How can a small helical protein grip a surface where a few hydrophobic side chains lie among serines, exposed backbone groups and positive charges? It has to cover the greasy spots while compensating polar groups for the water they lose. This site on cytochrome C from Pseudomonadota poses that problem to a 64-residue minibinder.

Target sequence: MFSEGNVLNRTTALPRLAWAGIAFVGTLLPISSFADDQDVRDYRSHIMKTMGEQFAALNQISKGKAPAADVATQAEVLRITAGVAKVAFTPKVLGGEAKPEVWDKWDDFSKRLDELVAAATDVSKAAKQGGVAAVTPKLSSLSCKGCHDVYRVQKK

Starting binder: QNEDEDEDGWGFDYDKMEDEFNKDMKVAEKIVEKMIKNGKVKSPEAAPAAIQALYQLLQQLKKQ

Structure prediction before any mutation:
Amino acid sequence: MFSEGNVLNRTTALPRLAWAGIAFVGTLLPISSFADDQDVRDYRSHIMKTMGEQFAALNQISKGKAPAADVATQAEVLRITAGVAKVAFTPKVLGGEAKPEVWDKWDDFSKRLDELVAAATDVSKAAKQGGVAAVTPKLSSLSCKGCHDVYRVQKK
Amino acid sequence: QNEDEDEDGWGFDYDKMEDEFNKDMKVAEKIVEKMIKNGKVKSPEAAPAAIQALYQLLQQLKKQ
């Protein structure tokens, strides 16, 4: 009556799956060795622009020009994206809009990114607890320009 | 000629947007601070909603 036990008792086929697992190990070799310096610069730019768009979306919501119900989602995406910024700048690749001071003063730059993550986390928590009204005054804590004045190539 | 308001050619300057937001937010916060002192806002817990409302009003006035 229990044909299910027959399926489980066919464990003798598992040894063949074990050698298939070795083949999987061979396909898991690192793939990450192809990024060049421009790829690194482009990724940093994408991360910074993504945070900029999330701030812009939150600003629209704060103005009443976009759905209030989206505030928690937009704040959470900002928090998640802020969490990747340090990783994006960890490779010392000069150029783009990043000044060399980013790496010459890495401890300060890294600390400012940690503070950004903390501020974005507070914004996301405020969105979940108190909606747009709680978020709006907290957006001032993000301080994007303050970091850019020190670490981004100035234009005019 | 133009002040190069868009350095990336995409028509958007996030630092400028943040500066405008912070300036308008500081105005709203100062008004609400006075409203708390005057009793028109009952408590600090009501401040975020009052600030957000004033921020929205400031944006409407700038469009007119």

Every structure and effect here is computed, and none comes from a binding measurement. Each mutant is made from the baseline, the best design so far, and replaces it only by improving on it. Residues are the binder's unless marked as the target's.

## Mutant 1: loop and helix 2

What follows from D8N+Q56S?

Prediction: The pair is harmless, and the baseline stays. N8 removes a negative charge near target E97. S56 hydrogen-bonds to the target backbone at K63, where Q56 used S62, so one bond may substitute for the other.

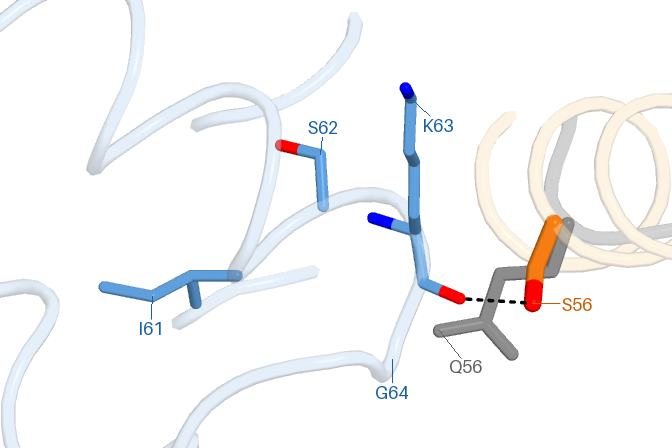
Q56S beside target S62 and K63, with the old side chain gray, the new orange and the target blue. Dashes in these pictures mark polar contacts in a single prediction; the description keeps to bonds found in a majority of the models.

## Mutant 2: helix 1 neighbours

How does Y14N+D15K fare?

Prediction: It binds more weakly, with no reliable placement. Y14 lay against target G52 and E53, hydrogen-bonding to the latter, and D15 formed a salt bridge with target R152. Both ring loss and charge reversal could hurt.

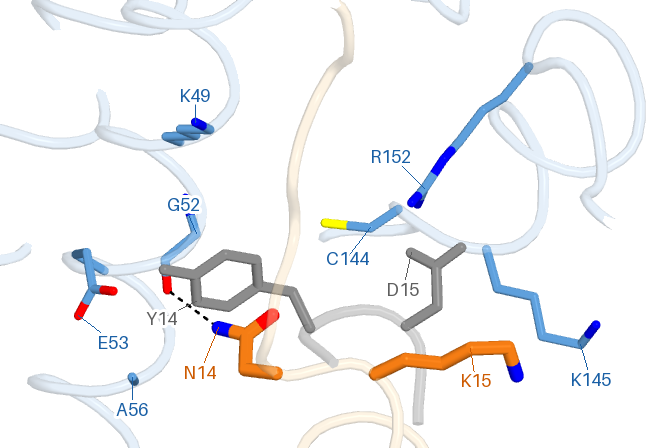
Y14N+D15K with target G52, E53, K145 and R152.

## Mutant 3: two charges

Does E18Q+K40E make a difference?

Prediction: Affinity is about unchanged, and neither mutation is kept. In helix 1, Q18 still hydrogen-bonds to the backbone of target C144 and K145, suggesting that charge is dispensable here. Loop position 40 has no lasting contact either way.

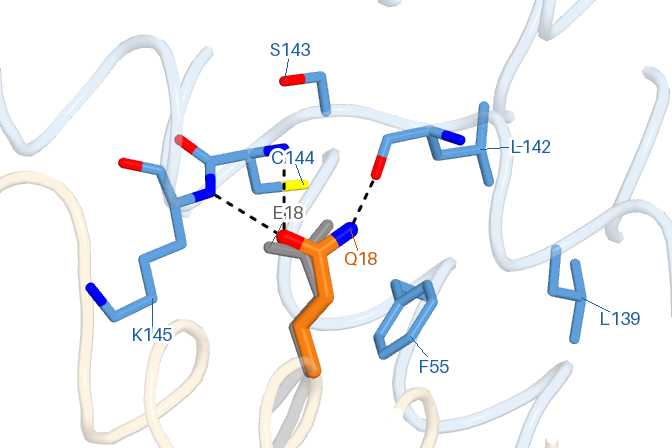
E18Q among target F55, L142, C144 and K145.

## Mutant 4: methionines

What about Y14M+M25Q, both in helix 1?

Prediction: Affinity is lower, and the binding geometry is uncertain. Methionine cannot reproduce tyrosine's hydrogen bond to target E53, while glutamine puts a polar group where M25 covered target T136 and P137. Either could be responsible.

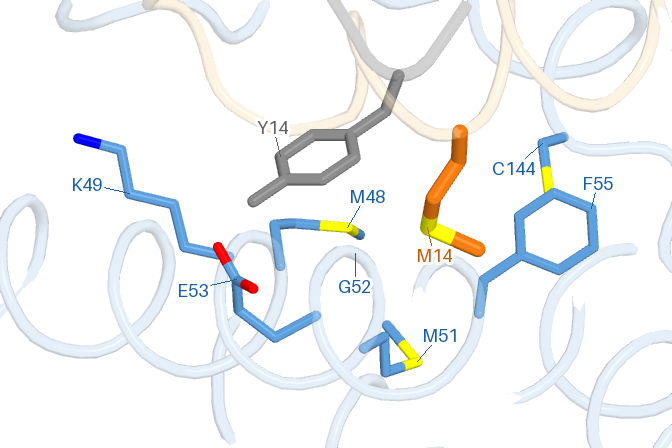
Y14M near target G52 and E53.

## Mutant 5: helix 2 neighbours

Where does Y55S+Q56H lead?

Prediction: The mutant is a poorer binder, without a settled position. Y55 hydrogen-bonded to target N59 and rested against target S62, K63 and T136. Serine probably cannot span that patch, though replacing Q56 may also matter.

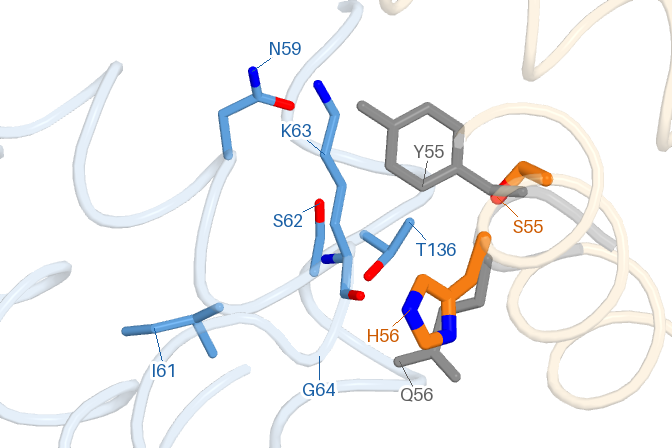
Y55S+Q56H with target N59, S62, K63 and T136.

## Mutant 6: both helices

What does F21N+A49I do?

Prediction: It is harmful, and no dependable complex emerges. F21, in helix 1, met target F55 and L139, a hydrophobic patch likely to suit asparagine poorly. In helix 2, A49 only grazed target A133, but added bulk could contribute.

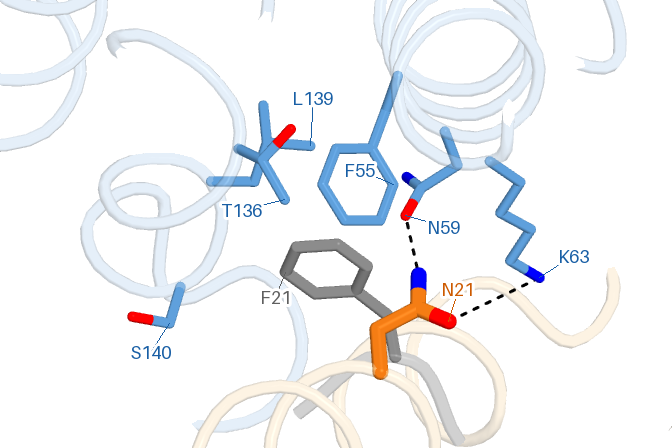
F21N facing target F55, T136, L139 and S140.

## Mutant 7: leucine and histidine

How does M25L+Q52H compare?

Prediction: It binds more tightly and becomes the baseline. L25, in helix 1, retains contact with target T136 and P137. In helix 2, H52 trades glutamine's hydrogen bond to the target S62 backbone for one to target T136, while lying against target S62, V132 and A133. N22 loses its hydrogen bond to target S140. The rigid ring may fit better, but leucine's share cannot be separated.

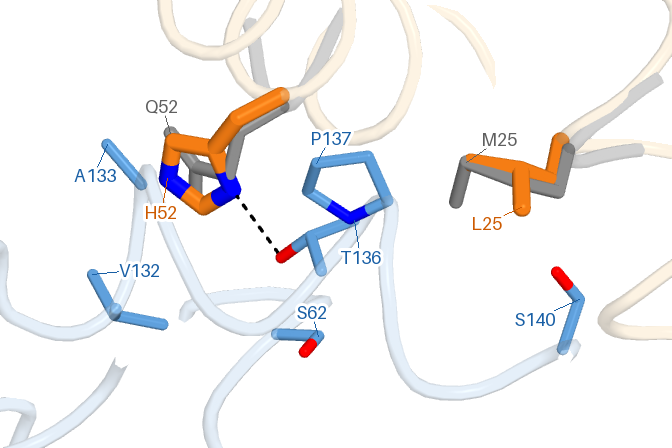
M25L+Q52H with target S62, V132, A133, T136 and P137.

## Mutant 8: along helix 2

What happens with P48M+Y55S?

Prediction: Affinity is far lower, and the binder cannot be placed with confidence. P48 only brushed target A133 and P137. A second setback involving Y55S points toward the missing tyrosine, without isolating it.

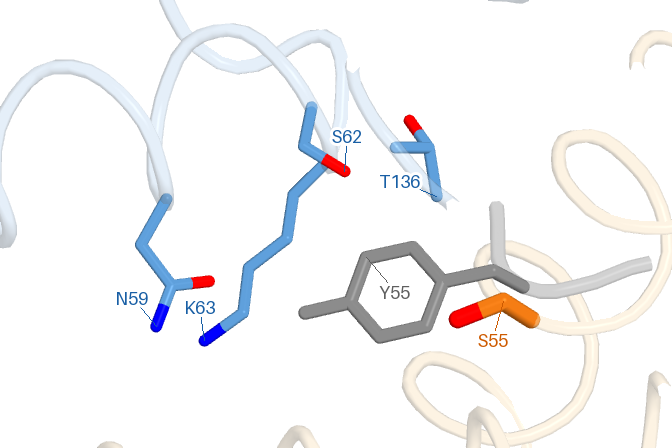
Y55S beside target N59, S62, K63 and T136.

## Mutant 9: larger side chains

Does D15Y+P48L help or hurt?

Prediction: It is harmful. Y15 keeps a hydrogen bond to target H148, but the salt bridge with target R152 becomes a hydrogen bond, plausibly a poorer match for this basic patch. E18 and D19 lose contact with target F55 and K145, respectively. L48 touches target P137.

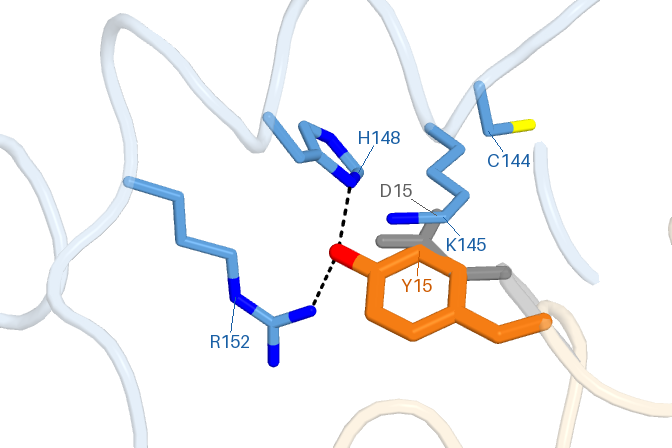
D15Y among target K145, H148 and R152.

## Mutant 10: aromatics to acids

What is the effect of W10D+Y55D?

Prediction: Binding is much weaker, with no trustworthy arrangement. Loop residue W10 had no persistent contact in the baseline. That makes D55 the likelier cause, since it puts a short, charged group where a ring covered the target.

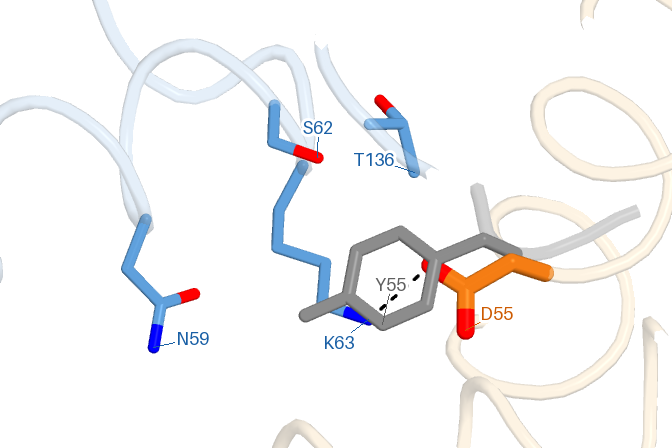
Y55D near target N59, S62, K63 and T136.

## Mutant 11: tyrosine and isoleucine

And W10Y+Q56I?

Prediction: This is a poorer binder. Y10 just reaches target K49, and I56 cannot make glutamine's hydrogen bond to the target S62 backbone. The binder shifts, and H52 switches its hydrogen bond from target T136 to that backbone. Position 56 may need a hydrogen-bonding group.

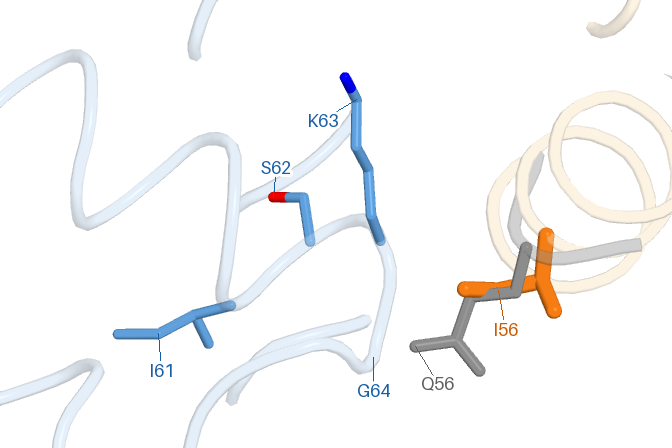
Q56I beside target S62 and K63.

## Mutant 12: two acids replaced

How does D8G+E29I turn out?

Prediction: Affinity is lower. Loop residue G8 skims target K49 and E53, while position 29 in helix 1 loses a faint contact with target P137. Such marginal contacts do not explain the result.

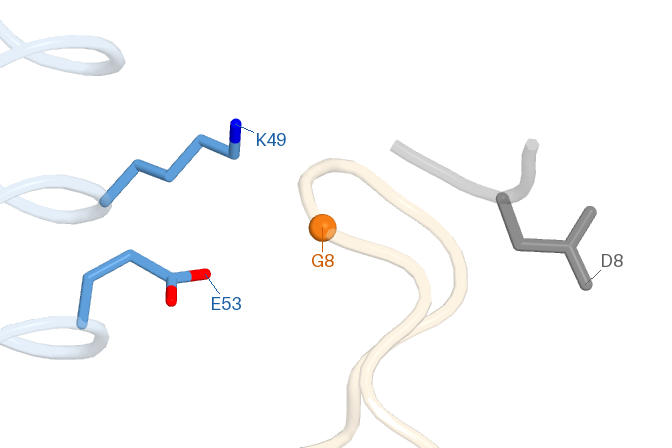
D8G near target K49 and E53, with the old binder laid onto the new pose.

## Mutant 13: glycine and arginine

What comes of D15G+I51R?

Prediction: The mutant binds far more weakly, and its orientation is unresolved. Glycine removes the salt bridge to target R152 and may loosen helix 1. In helix 2, arginine brings charge where I51 met target P137. Both could be costly.

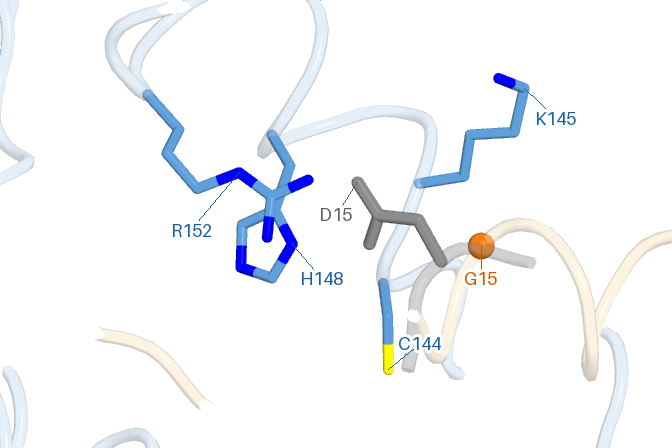
D15G with target K145, H148 and R152.

## Mutant 14: glutamines

What should we expect from E18Q+Q59G?

Prediction: Binding is weaker. Q18 hydrogen-bonds to the target backbone at L142 and C144, but not K145. G59 gives up most contact with target K63; nearby, Q56 loses its hydrogen bond and Q60 gains one. Mutant 3 tolerated E18Q, so suspicion falls on glycine in helix 2.

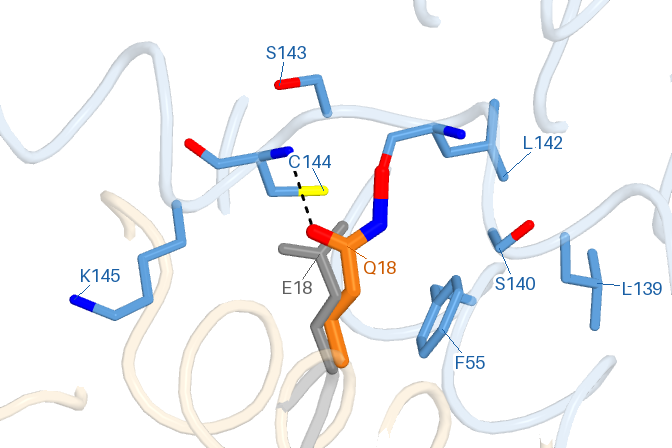
E18Q beside target F55, L142, C144 and K145.

## Mutant 15: smaller side chains

Does F21I+P48A help or hurt?

Prediction: It is helpful, and both mutations join the baseline. I21 stays against target F55 and L139, leaves target T136 and S140, and reaches target N59. A48 touches the target only lightly. Isoleucine may fit the patch better, or alanine may alter helix 2 favorably.

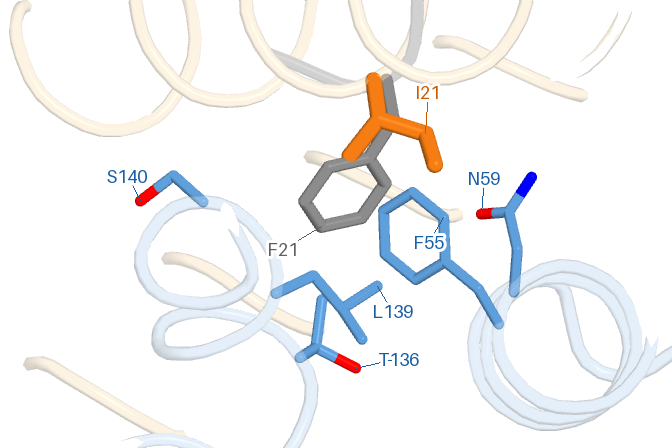
F21I among target F55, N59 and L139.

## Mutant 16: charge reversals

What does E29K+K63E bring?

Prediction: Affinity is higher, making this the baseline. K29 lies against target P137 and hydrogen-bonds to its backbone and to target S140. In helix 2, binder K63 sat near the like charge of target K65, whereas E63 forms a salt bridge with it. Both changes plausibly contribute.

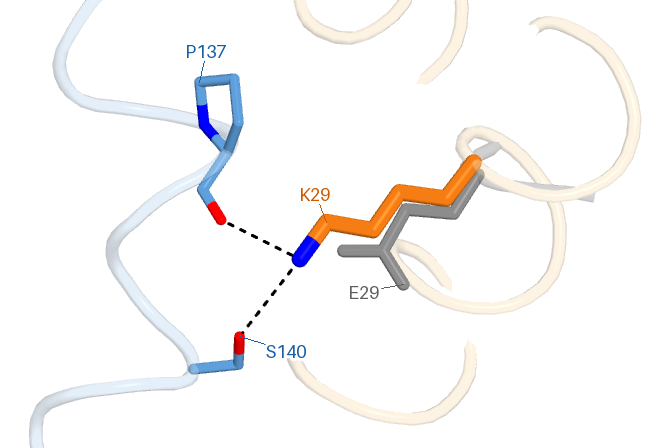
E29K with target P137 and S140.

## Mutant 17: loop glutamates

How does the binder respond to D8E+G9E?

Prediction: The pair is harmless but is not adopted. D8 only grazed target K155, and neither glutamate holds a contact, consistent with a peripheral stretch of loop.

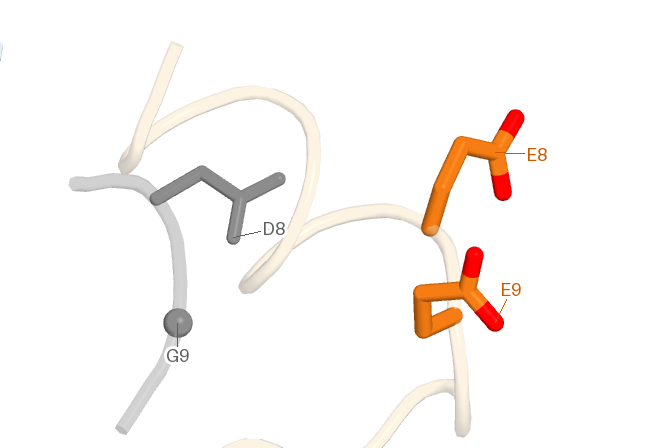
D8E+G9E, with the old binder laid onto the new pose and no target residue close enough to draw.

## Mutant 18: two aromatics

Where does D15Y+I21F land?

Prediction: It is a much poorer binder. As in mutant 9, Y15 forfeits the salt bridge to target R152, and E18 loses contact with target F55. The restored F21 also misses target F55, so the losses may compound.

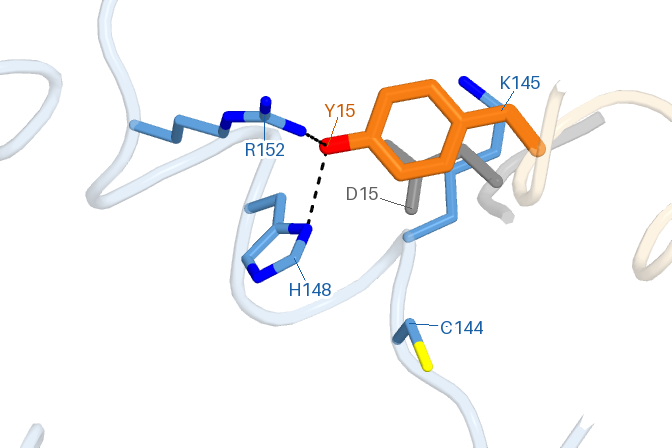
D15Y facing target K145, H148 and R152.

## What this target wants

The best design is mutant 16, carrying F21I+M25L+E29K+P48A+Q52H+K63E. It is predicted to bind far more tightly than the start, with a confidently modelled interface.

Final binder: QNEDEDEDGWGFDYDKMEDEINKDLKVAKKIVEKMIKNGKVKSPEAAAAAIHALYQLLQQLKEQ

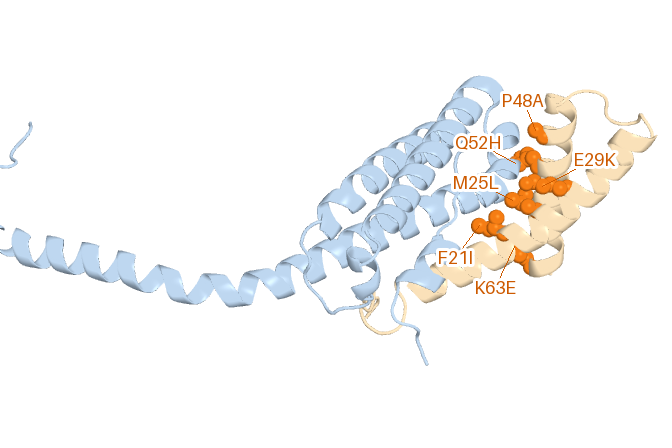
The final complex, with the target pale blue, the binder pale orange and side chains that differ from the start as orange spheres.

Because mutations came in pairs, individual preferences remain inferences. In helix 1, the predictions favor a hydrophobic middle, with M17 and I21 on target F55 and L25 on target T136. Polar partners flank it: Y14 for target E53, acidic D15 for target R152, a hydrogen-bonding residue at 18 for the target backbone around C144, and K29 for target P137 and S140.

In helix 2, they favor nonpolar I51 against target P137, the hydrogen-bonding rings H52 and Y55 for target T136 and N59, a hydrogen-bond donor at 56, and an acid at 63 opposite target K65.

They argue against removing either interface tyrosine, replacing D15, putting polar or charged groups at 21 or 51, and introducing glycine into the helices.